Mutating a minibinder against a Photobacterium protein

The target, a regulator of ribonuclease activity B domain-containing protein from Photobacterium: MKFPHDSDGEVLNRLYQDGFEFSLPTTIEFMVDFNSWPPPDKAIYALQSEFGALEFYQPEDDCLGYVLFTISDILSYELVINTQAKASDLAQEFDGVCEAWGVFIDPYTLN

The starting binder, 67 residues long: IEEEIRAVIDEVLEKDEELRRKIDSLSEEDFEELVDKVADAFPGVESAGAFLKKRVRRALRRYLAER

Predicted complex (target, then binder):
């Protein structure tokens, strides 16, 4: 299975090469960075309405503030791209951008 | 995740005596070196957009402040 040759696709290719099981839902964390803090209520409500519960991390020293949300679904390139695009659309007019995400590969999944 | 990052910070400092000795007076260069070492040692994450390092940097700042 091959993914596009961009930064998101490269992560997915590494997961594929490492034997990640794409046929099962997984928890994917997305990070929305904000250059201004706090995000306005309008941005918060839009993100909550679209993605559910948010975790808020205020700016500290050399770290931008950011908002985290999670999706539990089948990991795919389209999912990652559409989610980042949607979150960025919702946050863009408030100086927010979603361009970071991660998955945990834990062979000891205790669930 | 932050709890897991703190455990990795402890492990990295256990293995790096020089950083451990300087822990109360890290330069910016030493701080970023520690961030890189912790991120490199952190197991089981694939990420884009510096996701892991951003999480590590924040956790390390809190770790140092709580000492």
């Amino acid at each position: 299975m091959k993914f596009p040759h961009d930064s998101d696709g490269e992560v997915l290719n590494r997961l594929y090469q490492d034997g990640f099981e794409f046929s099962l839902p997984t928890t994917i964390e997305f990070m929305v960075d904000f250059n201004s803090w706090p995000p306005p209520d309008k941005a918060i409500y839009a993100l909550q309405s679209e993605f559910g519960a948010l975790e808020f991390y205020q700016p500290e020293d050399d770290c931008l503030g950011y908002v985290l949300f999670t999706i539990s679904d089948i990991l795919s390139y389209e999912l990652v791209i559409n989610t980042q695009a949607k979150a960025s659309d919702l946050a863009q007019e408030f100086d927010g951008v979603c361009e970071a995400w991660g998955v945990f590969i834990d062979p000891y999944t205790l669930n | 995740i932050e709890e897991e990052i703190r455990a990795v910070i402890d492990e990295v400092l256990e293995k790096d005596e020089e950083l451990r000795r300087k822990i109360d007076s890290l330069s910016e260069e030493d701080f970023e070196e520690l961030v890189d070492k912790v991120a490199d040692a952190f197991p089981g994450v694939e990420s884009a957009g510096a996701f892991l390092k951003k999480r590590v940097r924040r956790a390390l700042r809190r770790y140092l402040a709580e000492r």

The site includes the target's Trp101–Phe104 strand, a neighboring sheet surface bearing Glu29, Met31 and Tyr66, an acidic loop around Glu60–Asp62, and a helix carrying Arg14, Leu15 and Asp18. The binder pairs its strand with the target's and lays its fourth helix across the sheet. All structures and binding effects here are computed, not measured.

Each mutant is made from the parent, the best design so far. Mutated residues are the binder's, and the partners they touch are the target's.

1. Arg61→Leu replaces an arginine that forms salt bridges with target Asp61 and Asp62. Would you call this a gain or a loss for binding? Seemingly a wash, by prediction, so the parent stays. The leucine rests against target Glu60, and binder Arg55 picks up target Leu68. The lost bridges may be worth little, or the new packing may offset them.

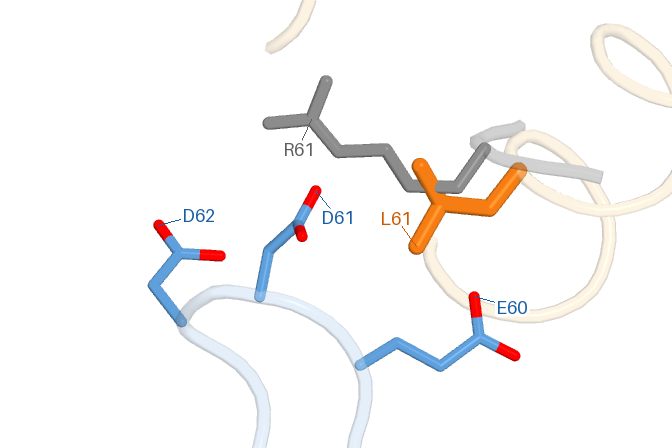
Arg61→Leu beside target Glu60, Asp61 and Asp62, with the old side chain gray, the new one orange and target residues blue. The close-ups each come from a single predicted structure, whose polar contacts are dashed; the discussion ignores those that don't recur across predictions.

2. Val45→Met + Gly49→Lys + Arg58→Lys alters a valine against target Phe104, a glycine grazing Glu99 and Ala100, and an arginine that touches Tyr57 and bonds to Glu60, Tyr66 and the loop backbone. Does this compromise binding? Yes, predicted binding suffers, and no reliable pose emerges. Lysine keeps the charge but offers fewer hydrogen bonds than arginine, one possible cause among three mutations.

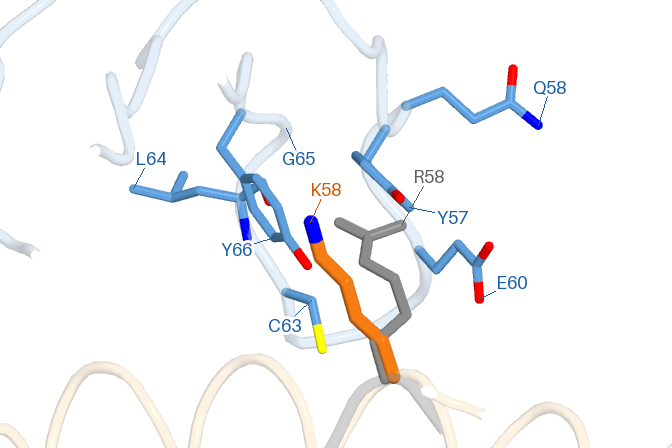
Arg58→Lys, laid onto the parent's pose, near target Tyr57, Glu60 and Tyr66.

3. Ser47→Ile + Ala48→Glu + Arg55→Tyr changes a serine skimming the target's helix and strand, an alanine backbone-paired with Trp101, and an arginine contacting Glu29, Met31 and Tyr66. How does it stack up against the parent? Behind it in predicted binding, with its placement uncertain. Larger side chains may crowd the paired strands.

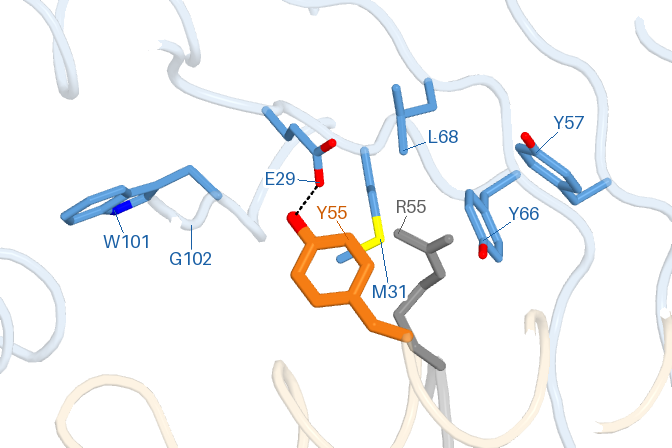
Arg55→Tyr near target Glu29, Met31 and Tyr66.

4. Phe42→Leu + Phe51→Ile + Arg55→Asn replaces a ring with no lasting partner, a ring nestled among target Glu29, Met31 and Ala100–Gly102, and the arginine bridging to Glu29. Gain or loss, in your view? A predicted loss, without a settled pose. Isoleucine may fill the Phe51 site poorly, though its effect is not isolated.

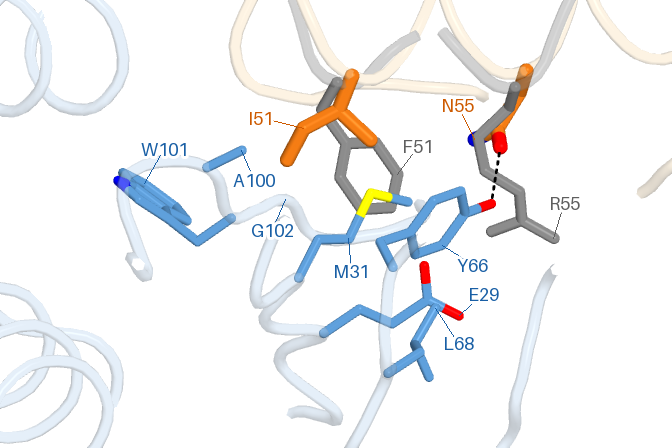
Phe51→Ile + Arg55→Asn near target Glu29, Met31 and Trp101.

5. Lys54→Met replaces a lysine that lies against target Met31 and forms a salt bridge with Asp33. Is binding compromised? No, it is predicted to strengthen, and this mutant becomes the parent. The methionine contacts target Met31, Cys63 and Tyr66, a largely nonpolar patch that probably suits a flexible, uncharged side chain. Binder Phe51 also gains target Phe104 and Arg58 gains Cys63, while Arg55 stops packing against Met31 and Tyr66.

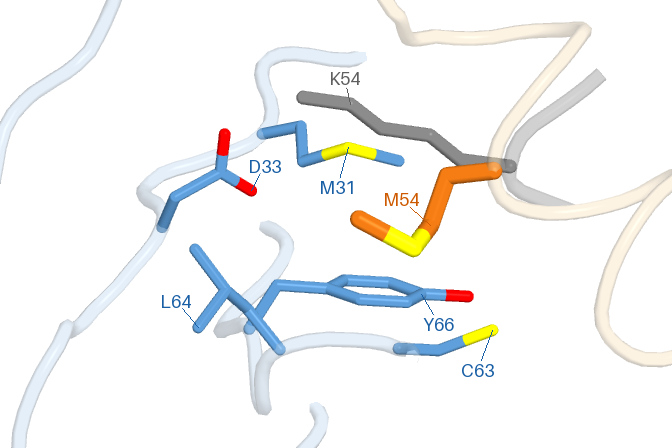
Lys54→Met among target Met31, Asp33, Cys63 and Tyr66.

6. Ile1→Met + Ser47→Val + Arg55→Tyr changes an isoleucine on target Phe104, the serine near Val11 and Trp101, and the arginine paired with Glu29. Where does it stand against the parent? Far behind in predicted binding, with no dependable pose. Tyr55 and a branched residue at 47 also came together in mutant 3, so either could be responsible.

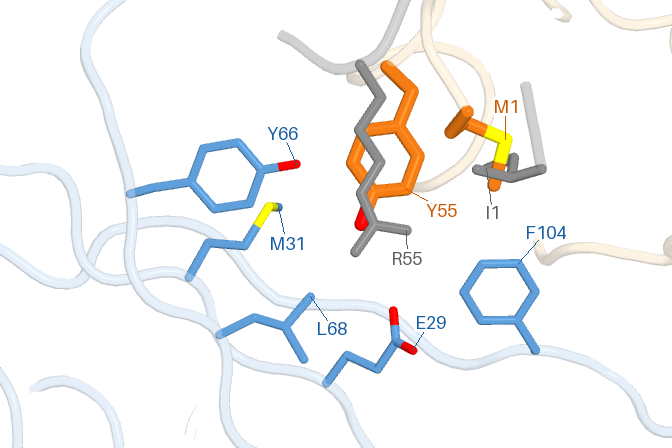
Arg55→Tyr + Ile1→Met near target Glu29, Tyr66 and Phe104.

7. Ala48→Asn + Phe51→Met + Arg57→Gly alters the alanine on target Trp101, the ring spanning Met31 to Phe104, and an arginine against Cys63. Would you expect a gain or a loss? A large loss is predicted, and the binder finds no convincing position. Removing the ring could weaken packing, and glycine could loosen the helix.

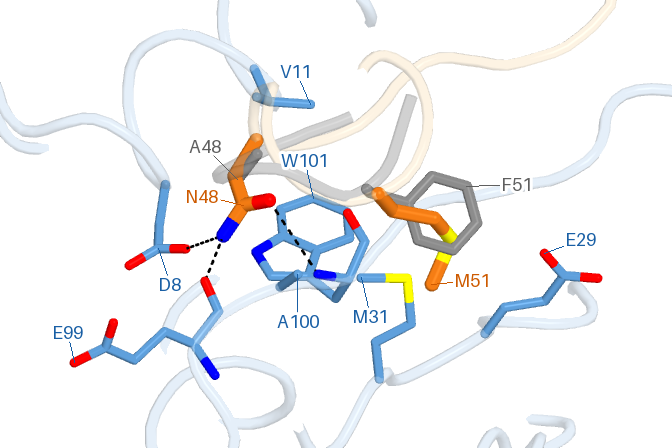
Phe51→Met + Ala48→Asn near target Met31, Ala100 and Trp101.

8. Ser47→Ala removes a single hydroxyl from a residue that only brushes target Val11, Arg14, Trp101 and Gly102. Does that compromise binding? Yes, severely in the prediction, which yields no trustworthy pose. Such light contacts do not explain so large an effect.

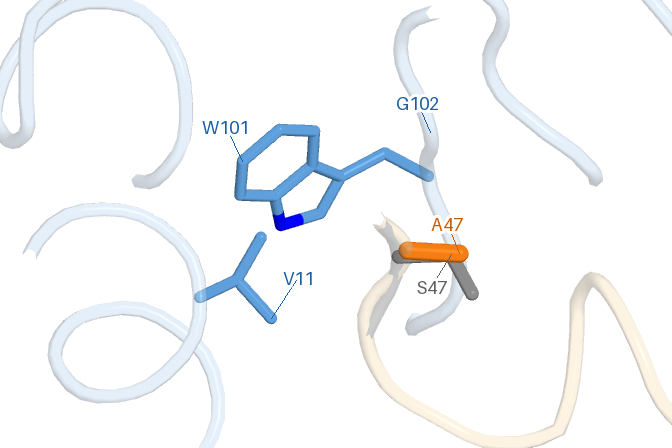
Ser47→Ala near target Val11, Trp101 and Gly102.

9. Ile23→Leu + Glu46→Tyr + Ser47→Ala changes an isoleucine with no regular partner, the same serine, and a glutamate that bridges to target Arg14 and touches Leu15 but lies near the like-charged Asp18. How does it compare with the parent? Ahead in predicted binding, so all three mutations carry forward. Tyr46 lies against target Arg14, Leu15, Asp18 and Ile105, hydrogen-bonds to Asp18 and keeps the backbone bond to Val103. Binder Phe42 reaches target Phe104, while Leu23 and Ala47 contribute little contact. Trading repulsion for packing and a hydrogen bond plausibly helps, but tyrosine is not tested alone. The effect of Ala47 evidently depends on context.

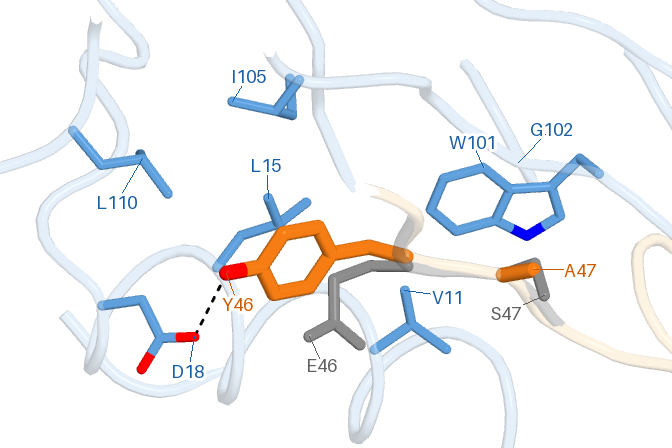
Glu46→Tyr + Ser47→Ala near target Val11, Leu15, Asp18 and Ile105.

10. Gly44→Trp + Arg55→His + Arg58→Met replaces a glycine backbone-bonded to target Ile105, the arginine paired with Glu29, and the arginine gripping the Glu60 loop. Is this a gain or a loss? A steep predicted loss, with the pose unresolved. Methionine cannot reproduce Arg58's polar bonds, and tryptophan may not fit where glycine sits.

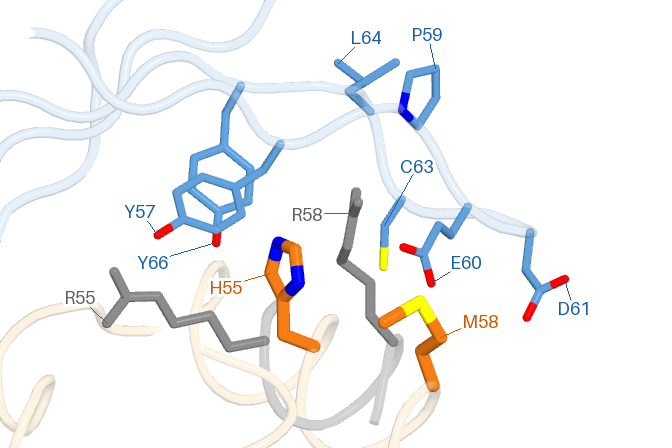
Arg58→Met + Arg55→His near target Glu60, Leu64 and Tyr66.

11. Gly44→Ile + Tyr46→Asn + Arg61→Val alters that glycine, the tyrosine on the target's helix, and an arginine now bridging only to Asp62. Does binding suffer? Yes, greatly by prediction, and no firm pose remains. Position 61 tolerated leucine earlier, so suspicion falls more on the other two mutations.

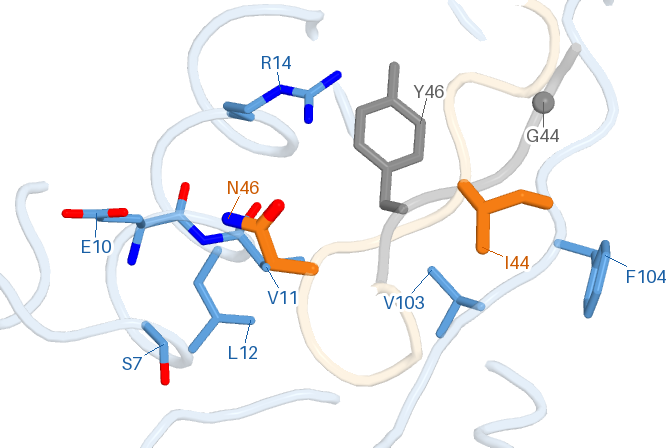
Tyr46→Asn + Gly44→Ile, laid onto the parent's pose, near target Val11, Arg14 and Phe104.

12. Tyr46→Met + Ala47→Gly + Gly49→Ala changes the tyrosine bonded to target Asp18 and two small residues lightly touching Trp101 and Ala100, respectively. How does it stack up? Far behind the parent in computed binding, with no assured placement. Methionine lacks the hydroxyl for Asp18, and moving a glycine may disturb the strand and the loop after it.

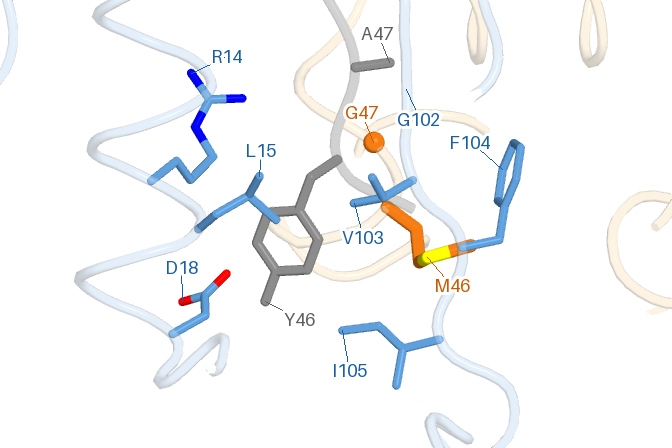
Tyr46→Met + Ala47→Gly near target Arg14, Leu15 and Asp18.

13. Phe51→Val replaces the ring touching target Glu29, Met31, Ala100, Trp101, Gly102 and Phe104. Gain or loss, would you say? A large predicted loss, leaving no credible pose. This single mutation shows that the position matters: valine is hydrophobic too, but probably lacks the reach and flat face to cover this surface.

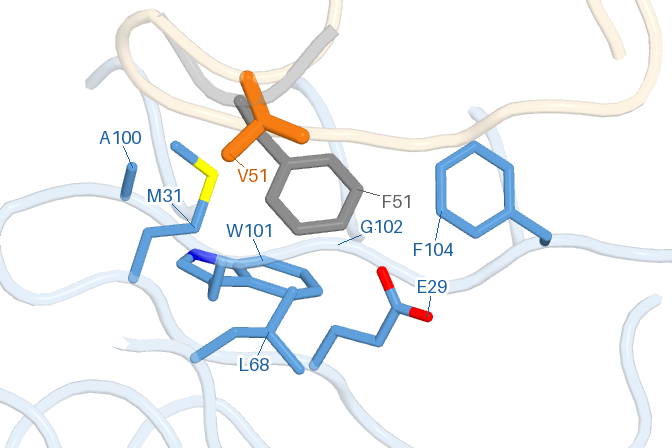
Phe51→Val among target Met31, Trp101, Gly102 and Phe104.

14. Gly49→Ala + Phe51→Asn + Arg57→Lys alters the glycine near target Glu99, the same ring, and the arginine on Cys63. Is binding compromised? Yes, it is predicted to fall sharply, and the pose is uncertain. A small polar residue at 51 could suffice to explain this, given the valine result.

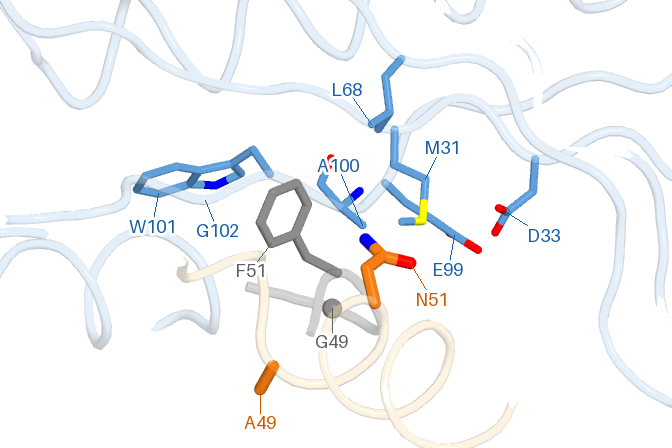
Phe51→Asn + Gly49→Ala, laid onto the parent's pose, near target Met31, Ala100 and Trp101.

15. Ile1→Met + Arg55→Pro + Ala59→Val changes the isoleucine on target Phe104, the arginine bridging to Glu29, and an alanine with no consistent partner. Where does it stand against the parent? Ahead in predicted binding, making it the new parent. Met1 keeps the Phe104 contact, Pro55 just grazes target Met31 and Tyr66, Val59 has no steady partner, and binder Phe42 loses Phe104. These contacts do not explain the gain, particularly as proline usually strains a helix, but the Glu29 bridge appears dispensable here.

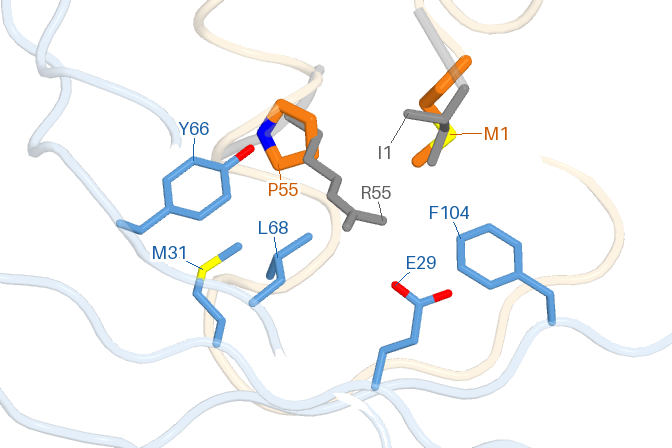
Arg55→Pro + Ile1→Met near target Glu29, Met31, Tyr66 and Phe104.

16. Ala48→Arg + Ala50→Trp + Arg57→Val replaces the alanine on target Trp101, another skimming Met31 and Ala100, and the arginine on Cys63. Do you expect a gain or a loss? A heavy loss is predicted, with no reliable placement. Two bulky side chains may leave too little room for the strands to pair.

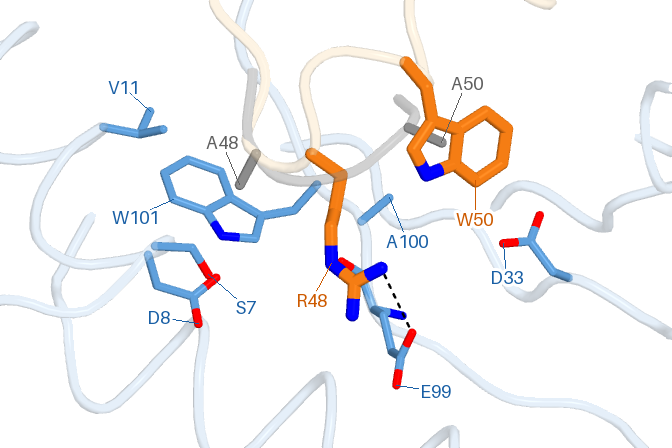
Ala48→Arg + Ala50→Trp near target Asp33, Ala100 and Trp101.

17. Ala48→Ser + Phe51→Trp + Arg58→Tyr alters that alanine on target Trp101, the ring beside Met31, and the arginine bonded to the Glu60 loop. Does this compromise binding? Yes, drastically in the prediction, and no clear pose emerges. Tryptophan may be too large and tyrosine cannot form the salt bridge, but the causes cannot be separated.

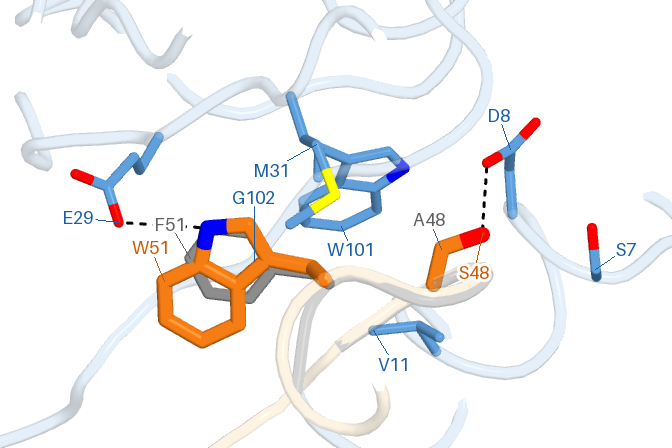
Phe51→Trp + Ala48→Ser near target Val11, Met31 and Trp101.

The best design is mutant 15, which carries Ile1→Met + Ile23→Leu + Glu46→Tyr + Ser47→Ala + Lys54→Met + Arg55→Pro + Ala59→Val. It is predicted to bind far better than the start, with a confidently modelled interface.

Its sequence: MEEEIRAVIDEVLEKDEELRRKLDSLSEEDFEELVDKVADAFPGVYAAGAFLKMPVRRVLRRYLAER

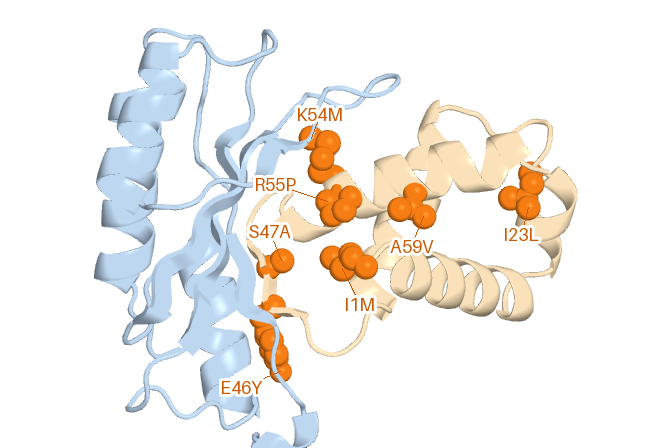
The final complex, with the target pale blue, the binder pale orange and side chains that differ from the start as orange spheres.

The predictions favor a binder whose Gly44, Tyr46 and Ala48 pair through their backbones with target Ile105, Val103 and Trp101, while Met1 and Val45 cover target Phe104. The firmest side-chain preferences are phenylalanine at 51, spanning target Met31 and the strand, and methionine rather than lysine at 54, against target Met31, Cys63 and Tyr66. Evidence from combined mutations also favors tyrosine at 46, beside target Asp18, and arginine at 58, bonded to the acidic loop. Binder Arg57 and Arg62 also contact that loop, while the salt bridges from 55 and 61 look optional.

Above all, the predictions argue against shrinking Phe51. More tentatively, they disfavor replacing Tyr46 or Arg58 and enlarging the small residues at 44 and 47–50, where even a minor change can depend on the rest of the sequence.